# Mutating a minibinder against UPF0102 protein HRbin19_00986

The target, bacterial UPF0102 protein HRbin19_00986: MSKFSKRSRSVKKYNSGKTKGKIAEDIACQYLESKGYKIIKRNFRTRYGEIDIIVLSPSNVLCFVEVKSAEKNLSLPEESINQRKISKILKNAEIFISQNKEFSQLEMRFDVITIKDGKISHIENAFSESDL

The starting design, a 94-residue minibinder: QDVFGFSKLSPALKRHMMSSLREVLEDLEEVEEAEEAGEVGEEEEEEVRELVELALAFLRLLFANEGLNHSFLDGASLSEIIEMIREIMRELRQ

Here is the predicted structure of the unmutated complex.
Amino acid sequence: MSKFSKRSRSVKKYNSGKTKGKIAEDIACQYLESKGYKIIKRNFRTRYGEIDIIVLSPSNVLCFVEVKSAEKNLSLPEESINQRKISKILKNAEIFISQNKEFSQLEMRFDVITIKDGKISHIENAFSESDL
Amino acid sequence: QDVFGFSKLSPALKRHMMSSLREVLEDLEEVEEAEEAGEVGEEEEEEVRELVELALAFLRLLFANEGLNHSFLDGASLSEIIEMIREIMRELRQ
Repeated sequence: MSKFSKRSRSVKKYNSGKTKGKIAEDIACQYLESKGYKIIKRNFRTRYGEIDIIVLSPSNVLCFVEVKSAEKNLSLPEESINQRKISKILKNAEIFISQNKEFSQLEMRFDVITIKDGKISHIENAFSESDL
Repeated sequence: QDVFGFSKLSPALKRHMMSSLREVLEDLEEVEEAEEAGEVGEEEEEEVRELVELALAFLRLLFANEGLNHSFLDGASLSEIIEMIREIMRELRQ
């Protein structure tokens, strides 16, 4: 019965980082749907990285959304880290569009949703190609 | 018509929410047991606080979307958060 003892569960007891990331994305998706967005894709992954959420706005703007929780918002460095992340997101967005050409004529936007102190903030148009 | 407006959410989002809430609930229940046993150390406190803050953000969004007051969540105990998540999960299954 207990051949597979509690050892592996004990090691995982406080490993909540993956759970926090999943619920932060779920909160962001719920927020976006409550505002009339349509979820197109979650966790779109290429060898260049991942885009957390891809949505259509109520006005048919294709939005690529990065989700940040409280852990990622604290004392983050300035533009050099942001520029590498921005470059990867832009490259992944190009790949997404190349694979889903029905969206190729839509305006694109890059948003951030932050979740801090139990509160949600949606920053539309948080960055663009000009931030490289 | 449900209490939390879940009928307006896509079925795929409901399934993802249920899966994530189940994991959060399990982690919060383990934290509750550990706190009662005096087993939560300083290193675990920040992880617990962040998990609790995410759960509260979720709850506040649900009440706000229904136009319901959510100020009572500002002082909610861990037990109260756990029970609220259980109730929400029951509603999501409808």

The site runs along a helical stretch of the target. Lys20 and Lys22 lie toward one end, Asp26 and Glu33 farther along, and Ile23 and Ile27 offer a hydrophobic surface, extended by Ile115 and Ile120 on nearby strands. The binder meets it with its first two helices and the loop preceding them. All structures and outcomes here come from computation, and none has been measured experimentally.

## 1. Positions 23, 39 and 61

The first design changes binder glutamate 23 to arginine, glutamate 39 to aspartate and leucine 61 to asparagine. Glu23 forms a salt bridge with target Lys22, Glu39 has no steady partner, and Leu61 rests on target Gln30, Tyr31 and Ile120.

Predicted binding is essentially unchanged, and the starting design stays. In a shifted pose, Arg23 pairs with target Asp26 but lies near the like-charged Arg42, while Asn61 hydrogen bonds to target Gln30 and still touches Ile120. Gains and losses may cancel.

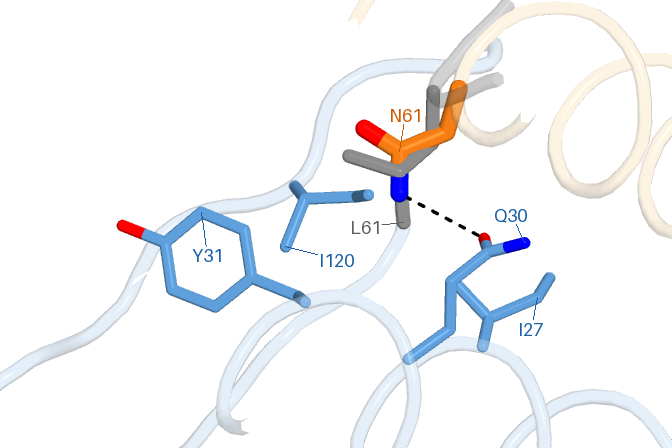
Leucine 61 to asparagine, with the old side chain gray, the new one orange, and target Ile27, Gln30, Tyr31 and Ile120 blue. Here and below, any dashes link polar atoms that lie close in one sampled model; the text follows the consensus of the predictions, so the two can differ.

## 2. Positions 39 and 58

Binder glutamate 39 goes to phenylalanine and phenylalanine 58 to valine. Only Phe58, on the second helix, has steady partners: target Ile27 and Gln30.

The predicted effect is negative, and both mutations are dropped. No reliable complex emerges, but valine is plausibly too short to cover the surface the ring did.

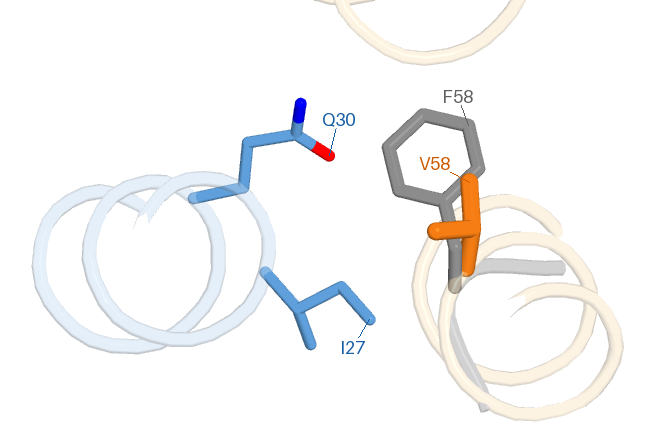
Phenylalanine 58 to valine, beside target Ile27 and Gln30.

## 3. Positions 23, 65 and 89

Here binder glutamate 23 becomes aspartate, with asparagine 65 to alanine and methionine 89 to alanine. Glu23 pairs with target Lys22, Asn65 grazes target Gln30 and Ser34, and Met89 lies off the interface.

This design is less likely to bind, by the model, and is set aside. Its placement is uncertain, and the old contacts do not single out a cause.

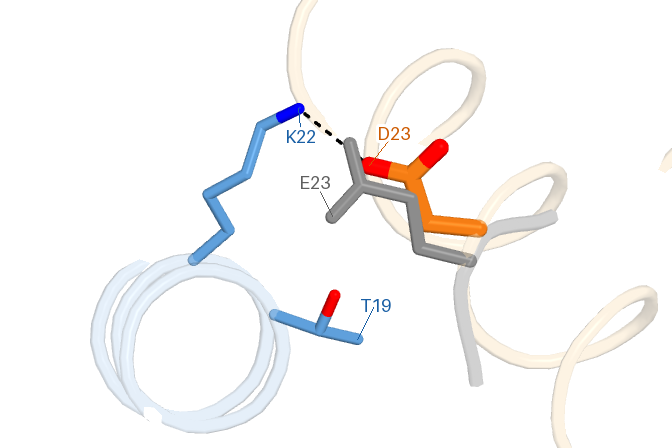
Glutamate 23 to aspartate, near target Thr19 and Lys22.

## 4. Positions 9, 58 and 60

The mutations are leucine 9 to lysine, phenylalanine 58 to valine and arginine 60 to glutamate. Binder Leu9 brushes target Glu33, Phe58 covers target Ile27 and Gln30, and Arg60 hydrogen bonds to the backbone of target Gly118.

Predicted binding is reduced, so none is kept. With no dependable pose, I can only suspect the missing ring again, or glutamate's inability to donate arginine's hydrogen bond.

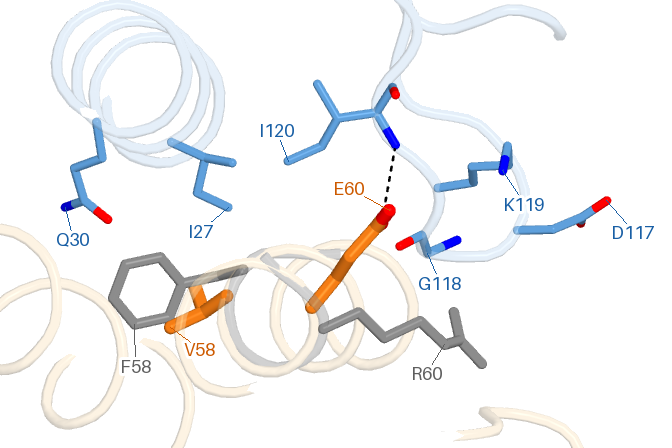
Arginine 60 to glutamate and phenylalanine 58 to valine, with target Ile27, Gln30 and Gly118.

## 5. Positions 9 and 10

Two neighbors in the binder's opening loop change, leucine 9 to tyrosine and serine 10 to tyrosine. Leu9 only skims target Glu33, whereas Ser10 hydrogen bonds to it through both backbone and side chain.

The pair is predicted to diminish binding and is discarded. The model cannot place this binder with confidence. Serine is well suited to holding a carboxylate close to the backbone, an arrangement a bulky ring may disrupt.

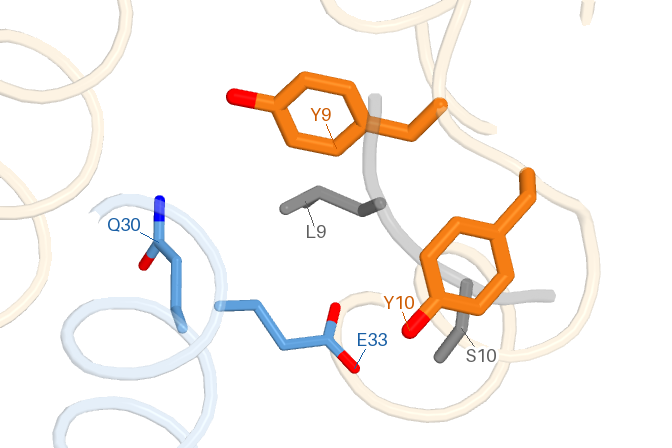
Leucine 9 to tyrosine and serine 10 to tyrosine, overlaid on the earlier pose with target Gln30 and Glu33.

## 6. Positions 39, 44 and 47

Three binder acids are replaced: glutamate 39 to leucine, glutamate 44 to arginine and glutamate 47 to leucine. Of these, only Glu47 holds a steady contact, a hydrogen bond to target Ser16.

The predicted effect is negative, leaving the starting design in place. No convincing pose is found. Leucine cannot make that side-chain hydrogen bond, and removing acids may also hurt beside this lysine-rich part of the target.

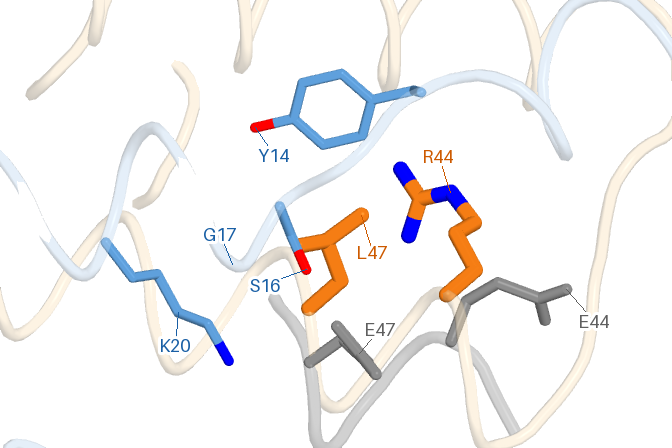
Glutamate 47 to leucine and glutamate 44 to arginine, near target Tyr14, Ser16 and Lys20.

## 7. Positions 23 and 61

This design combines glutamate 23 to aspartate with leucine 61 to isoleucine. Binder Glu23 bridges to target Lys22, and Leu61 lies against target Gln30, Tyr31 and Ile120.

Predicted binding is greatly improved, and both mutations pass into the best design so far. Asp23 keeps the salt bridge, while Ile61 meets target Ile27, Gly118 and Ile120. The pose shifts, bringing binder Met17 onto target Asp26. The shorter acid and the branched hydrophobe may let the helices seat better, though Asp23 was not sufficient in design 3.

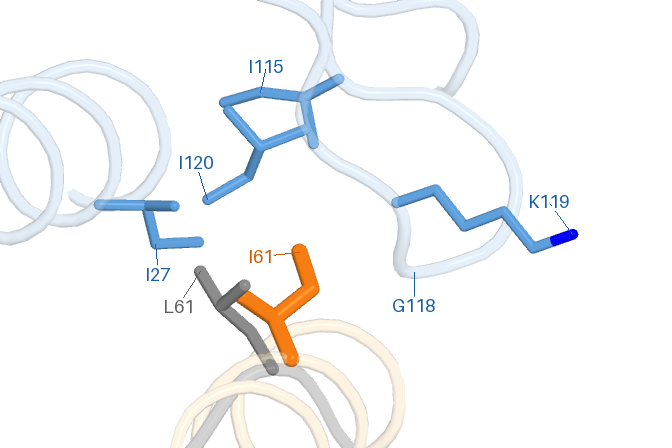
Leucine 61 to isoleucine, with the old binder overlaid on the new pose beside target Ile27, Gly118 and Ile120.

## 8. Positions 23 and 44

Next come aspartate 23 to valine and glutamate 44 to tryptophan. Binder Asp23 pairs with target Lys22. Glu44 now lies against target Val11 and Lys12, hydrogen bonding to the latter's backbone.

By the model, binding becomes far less likely, and neither mutation is retained. There is no trustworthy structure to inspect, but valine cannot form the salt bridge and tryptophan may crowd the target's N-terminal segment.

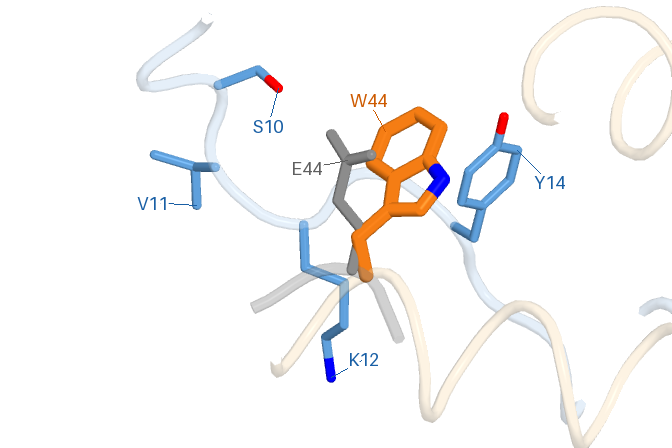
Glutamate 44 to tryptophan, beside target Val11, Lys12 and Tyr14.

## 9. Positions 13 and 54

Binder leucine 13 goes to tyrosine and leucine 54 to glutamate. Leu13 nestles among target Cys29, Gln30 and Glu33, and Leu54 sits against target Thr19, Lys20 and Ile23.

The predicted effect is strongly negative, so both leucines stay. The complex is too uncertain to read. Burying a charge against target Ile23 is probably costly, and tyrosine may not fit leucine's niche.

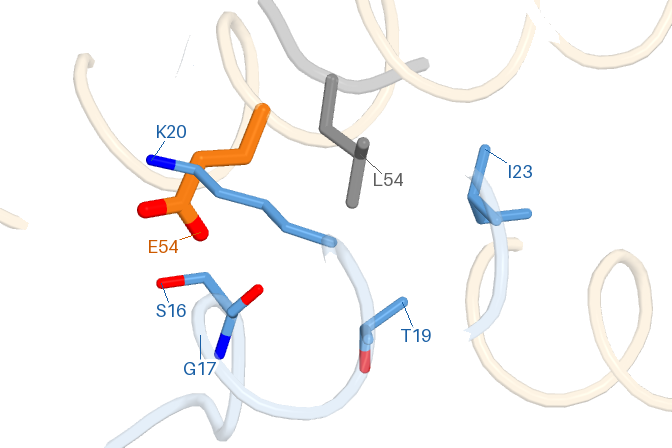
Leucine 54 to glutamate, overlaid on the earlier pose with target Thr19, Lys20 and Ile23.

## 10. Positions 58 and 62

On the binder's second helix, phenylalanine 58 changes to tyrosine and leucine 62 to glutamate. Phe58 now covers target Ile23 and Ile27, while Leu62 lightly touches target Gln30.

Predicted binding is sharply reduced, and the design is dropped. It yields no credible pose. Both mutations put polar groups on a hydrophobic face, where they may lose water without finding a partner.

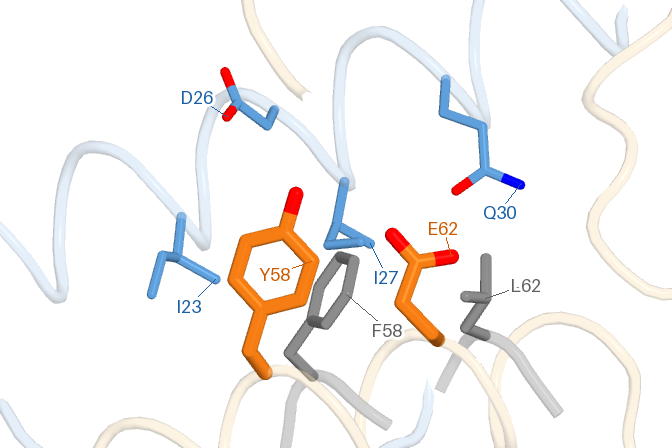
Phenylalanine 58 to tyrosine and leucine 62 to glutamate, with target Ile23, Ile27 and Gln30.

## 11. Positions 27 and 70

The mutations here are aspartate 27 to isoleucine and histidine 70 to serine. Binder Asp27, on the first helix, leans on target Tyr14, and His70 sits in a loop without a steady partner.

The predicted effect is positive, making this the best design so far. Ile27 contacts target Tyr14, Ser16 and Thr19, and binder Glu44 also settles against that tyrosine. Ser70 stays off the interface. A hydrophobe should suit an aromatic ring better than a carboxylate does, so Ile27 is the likelier contributor, although it is not tested alone.

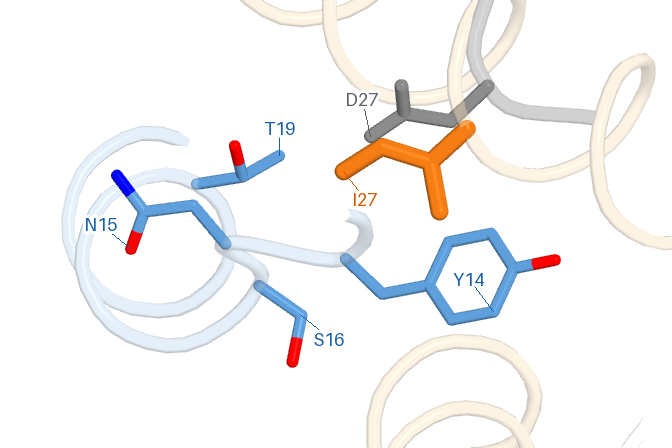
Aspartate 27 to isoleucine, near target Tyr14, Ser16 and Thr19.

## 12. Positions 9, 41 and 88

Binder leucine 9 becomes tyrosine, together with glycine 41 to threonine and isoleucine 88 to alanine. Leu9 now touches target Gln30, and the other two have no lasting contact with the target.

These mutations are predicted to boost binding, and all three join the best design so far. Tyr9 spans target Gln30 and Glu33, plausibly covering more of the helix, while Thr41 and Ala88 could act only indirectly. Since Tyr9 is tolerated here, suspicion in design 5 falls on the loss of binder Ser10, though the backgrounds differ.

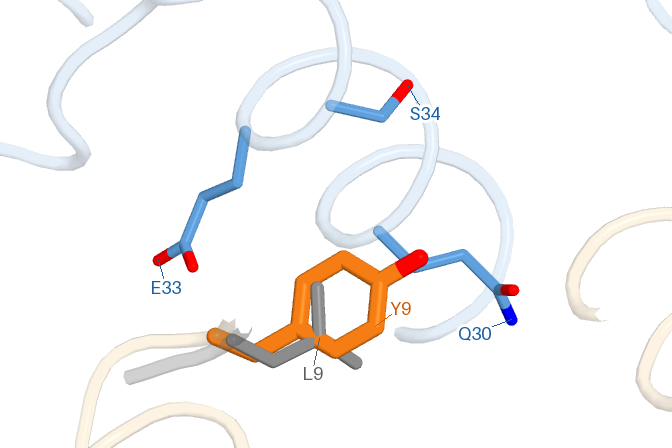
Leucine 9 to tyrosine, beside target Gln30, Glu33 and Ser34.

## 13. Positions 41, 44 and 51

This design carries threonine 41 to isoleucine, glutamate 44 to serine and leucine 51 to serine. Binder Thr41 has no steady partner, Glu44 rests on target Tyr14, and Leu51 on target Lys20.

It is much less likely to bind, by the model, and is not kept. The pose moves: Ile41 skims target Arg9, Ser44 loses contact, and Ser51 hydrogen bonds to target Asn15. That bond apparently cannot replace the packing of the longer side chains.

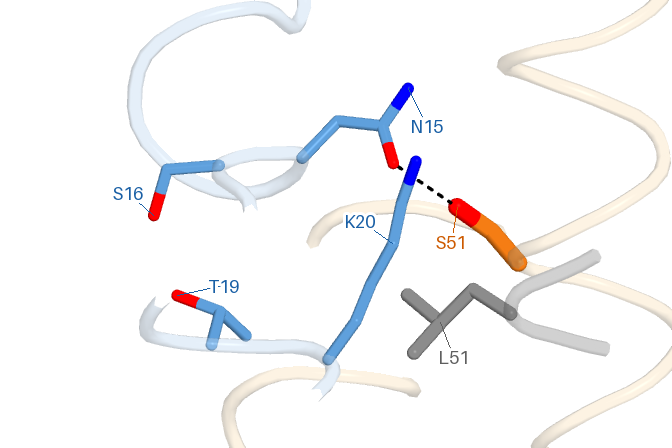
Leucine 51 to serine, with target Asn15, Ser16, Thr19 and Lys20.

## 14. Positions 9 and 21

Binder tyrosine 9 goes to methionine and leucine 21 to alanine. Tyr9 lies across target Gln30 and Glu33, and Leu21 just reaches target Ile23.

The pair is predicted to diminish binding greatly, so both are rejected. Met9 keeps only target Gln30, Ala21 touches nothing on the target steadily, and in the altered pose binder Ile27 leaves target Ser16 and Thr19. Losing the ring may matter, but Leu21 could also be supporting the binder's own fold.

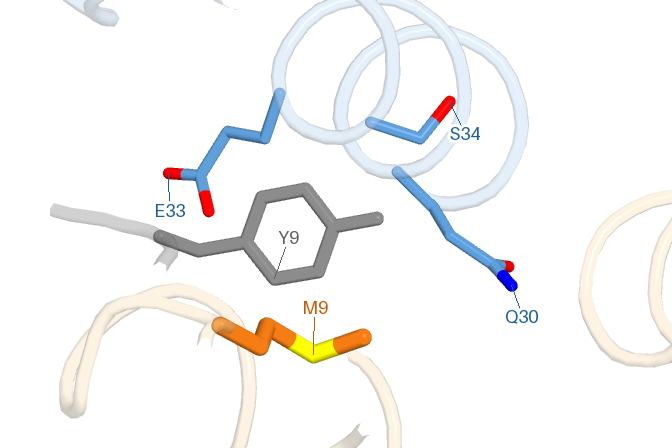
Tyrosine 9 to methionine, near target Gln30, Glu33 and Ser34.

## 15. Positions 20 and 58

Here the binder changes serine 20 to lysine and phenylalanine 58 to methionine. Ser20 hydrogen bonds to target Asp26, and Phe58 sits over target Ile23 and Ile27.

Predicted binding is reduced by a wide margin, and neither is carried forward. Locally things look reasonable, since Lys20 forms a salt bridge with target Asp26 and Met58 reaches both isoleucines. But the binder shifts, costing Tyr9 its packing and Ser10 its backbone bond to target Glu33. Perhaps lysine is too long for the gap, or methionine supports the pose less firmly than a ring.

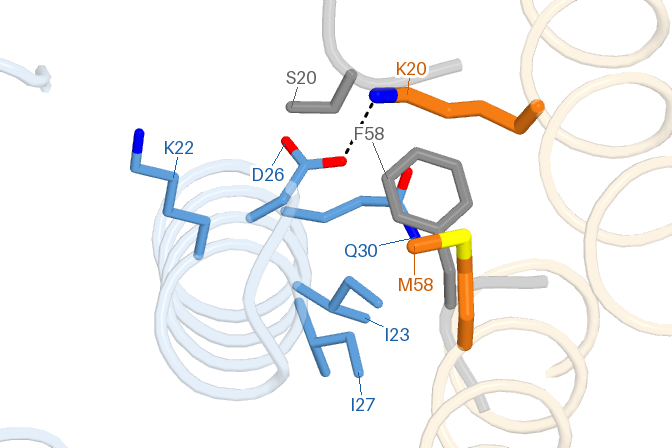
Phenylalanine 58 to methionine and serine 20 to lysine, with target Ile23, Asp26 and Ile27.

## 16. Positions 13 and 44

The next pair is leucine 13 to valine and glutamate 44 to leucine. Binder Leu13 contacts target Cys29, Gln30 and Glu33, and Glu44 contacts target Tyr14.

The predicted effect is negative, and the best design so far stands. Val13 no longer reaches target Gln30. Leu44 still meets the tyrosine, but nearby binder Val48 loses it, and Glu47 loses its bond to the backbone of target Asn15. Both ends of the interface seem to loosen.

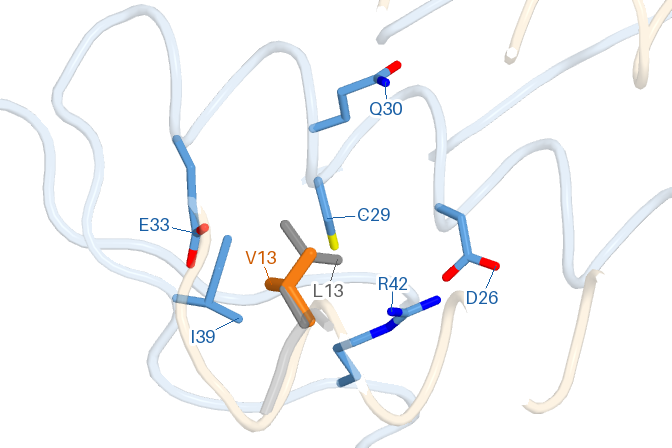
Leucine 13 to valine, among target Cys29, Gln30 and Glu33.

## 17. Positions 57 and 61

The binder receives alanine 57 to tyrosine and isoleucine 61 to tyrosine. Ala57 is in marginal contact with target Ile27 and Gly118, while Ile61 now rests on target Gln30 and Ile120.

The model finds this design less likely to bind, and it is set aside. Tyr57 reaches target Ile27, Ile115 and Gly118, and Tyr61 adds target Ile27 and a hydrogen bond to Gln30. Yet binder Tyr9 leaves target Glu33 and binder Ile27 leaves target Ser16, suggesting that the extra bulk disturbs the fit elsewhere.

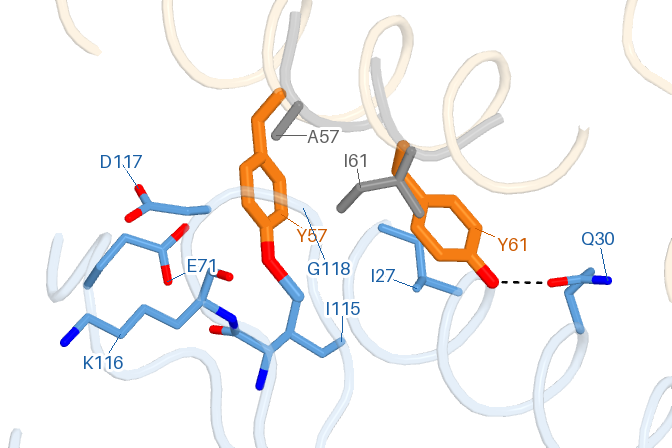
Alanine 57 to tyrosine and isoleucine 61 to tyrosine, with the old binder overlaid on the new pose beside target Ile27, Gln30, Ile115 and Gly118.

## 18. Positions 17 and 20

On the binder's first helix, methionine 17 changes to arginine and serine 20 to glutamate. Met17 lies along target Asp26 and Gln30, and Ser20 hydrogen bonds to the same aspartate.

A large reduction in binding is predicted, so both mutations are dropped. No pose can be trusted. Glu20 would face a like charge, and with design 15 this hints that long side chains of either charge fit poorly here.

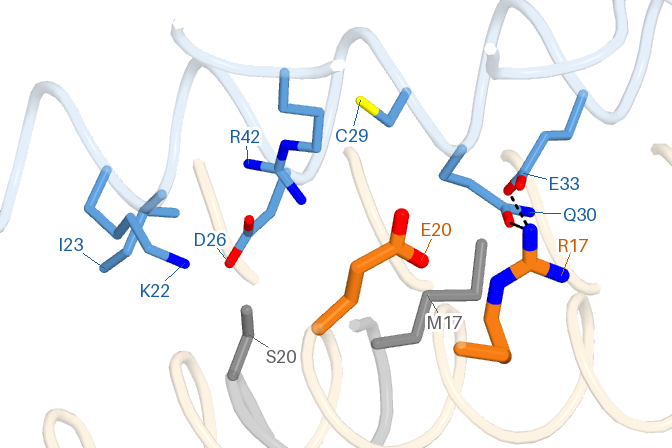
Serine 20 to glutamate and methionine 17 to arginine, near target Asp26, Gln30 and Arg42.

## 19. Positions 10, 16 and 54

This design has serine 10 to asparagine, histidine 16 to tryptophan and leucine 54 to asparagine. Binder Ser10 holds target Glu33, His16 lies against target Arg42, and Leu54 against target Lys20 and Ile23.

The predicted effect is heavily negative, and none is kept. The binder's position is unresolved. As in design 9, a polar residue at 54 probably suits target Ile23 badly, though either other mutation could contribute.

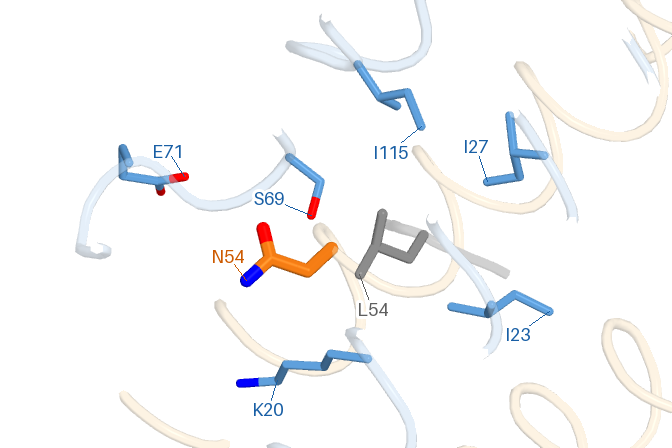
Leucine 54 to asparagine, overlaid on the earlier pose with target Lys20, Ile23 and Ile27.

## What this target wants

Design 12 is the best overall, with a confidently modelled interface and predicted binding far above the start. It carries Tyr9, Asp23, Ile27, Thr41, Ile61, Ser70 and Ala88.

Its sequence: QDVFGFSKYSPALKRHMMSSLRDVLEILEEVEEAEEAGEVTEEEEEEVRELVELALAFLRILFANEGLNSSFLDGASLSEIIEMIREAMRELRQ

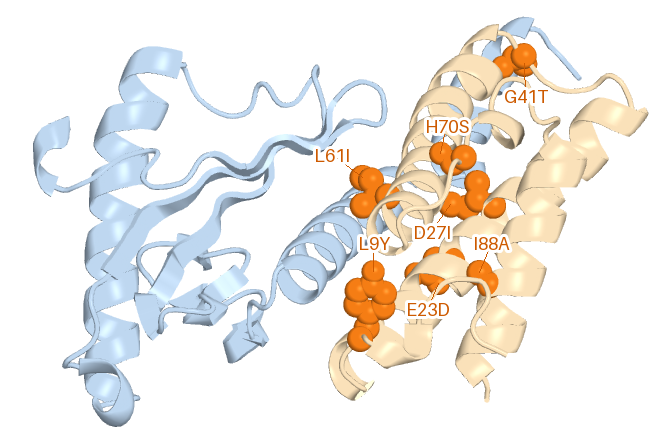
The final complex, with the target pale blue, the binder pale orange and side chains that differ from the start as orange spheres.

The predictions favor a hydrophobic center on the binder's second helix, with Leu51 and Leu54 along target Lys20, Phe58 over target Ile23 and Ile27, and Ile61 against target Gln30 and Ile120. At one end, they favor binder Ile27 beside target Tyr14. At the other, they favor an aromatic at binder position 9 and Leu13 against target Gln30 and Glu33.

Around this packing, the favored polar contacts are binder Ser10 to target Glu33, Ser20 to target Asp26, Asp23 to target Lys22 and Glu47 to target Ser16.

Since mutations always come in groups, the cautions for individual positions are inferences. The predictions argue against polar residues at binder positions 51 and 54, replacing Phe58 or Glu44, resizing Leu13, enlarging the serines at 10 and 20, and placing rings at both 57 and 61. A new salt bridge or hydrogen bond appears to be worth little if the binder gives up established packing to make it.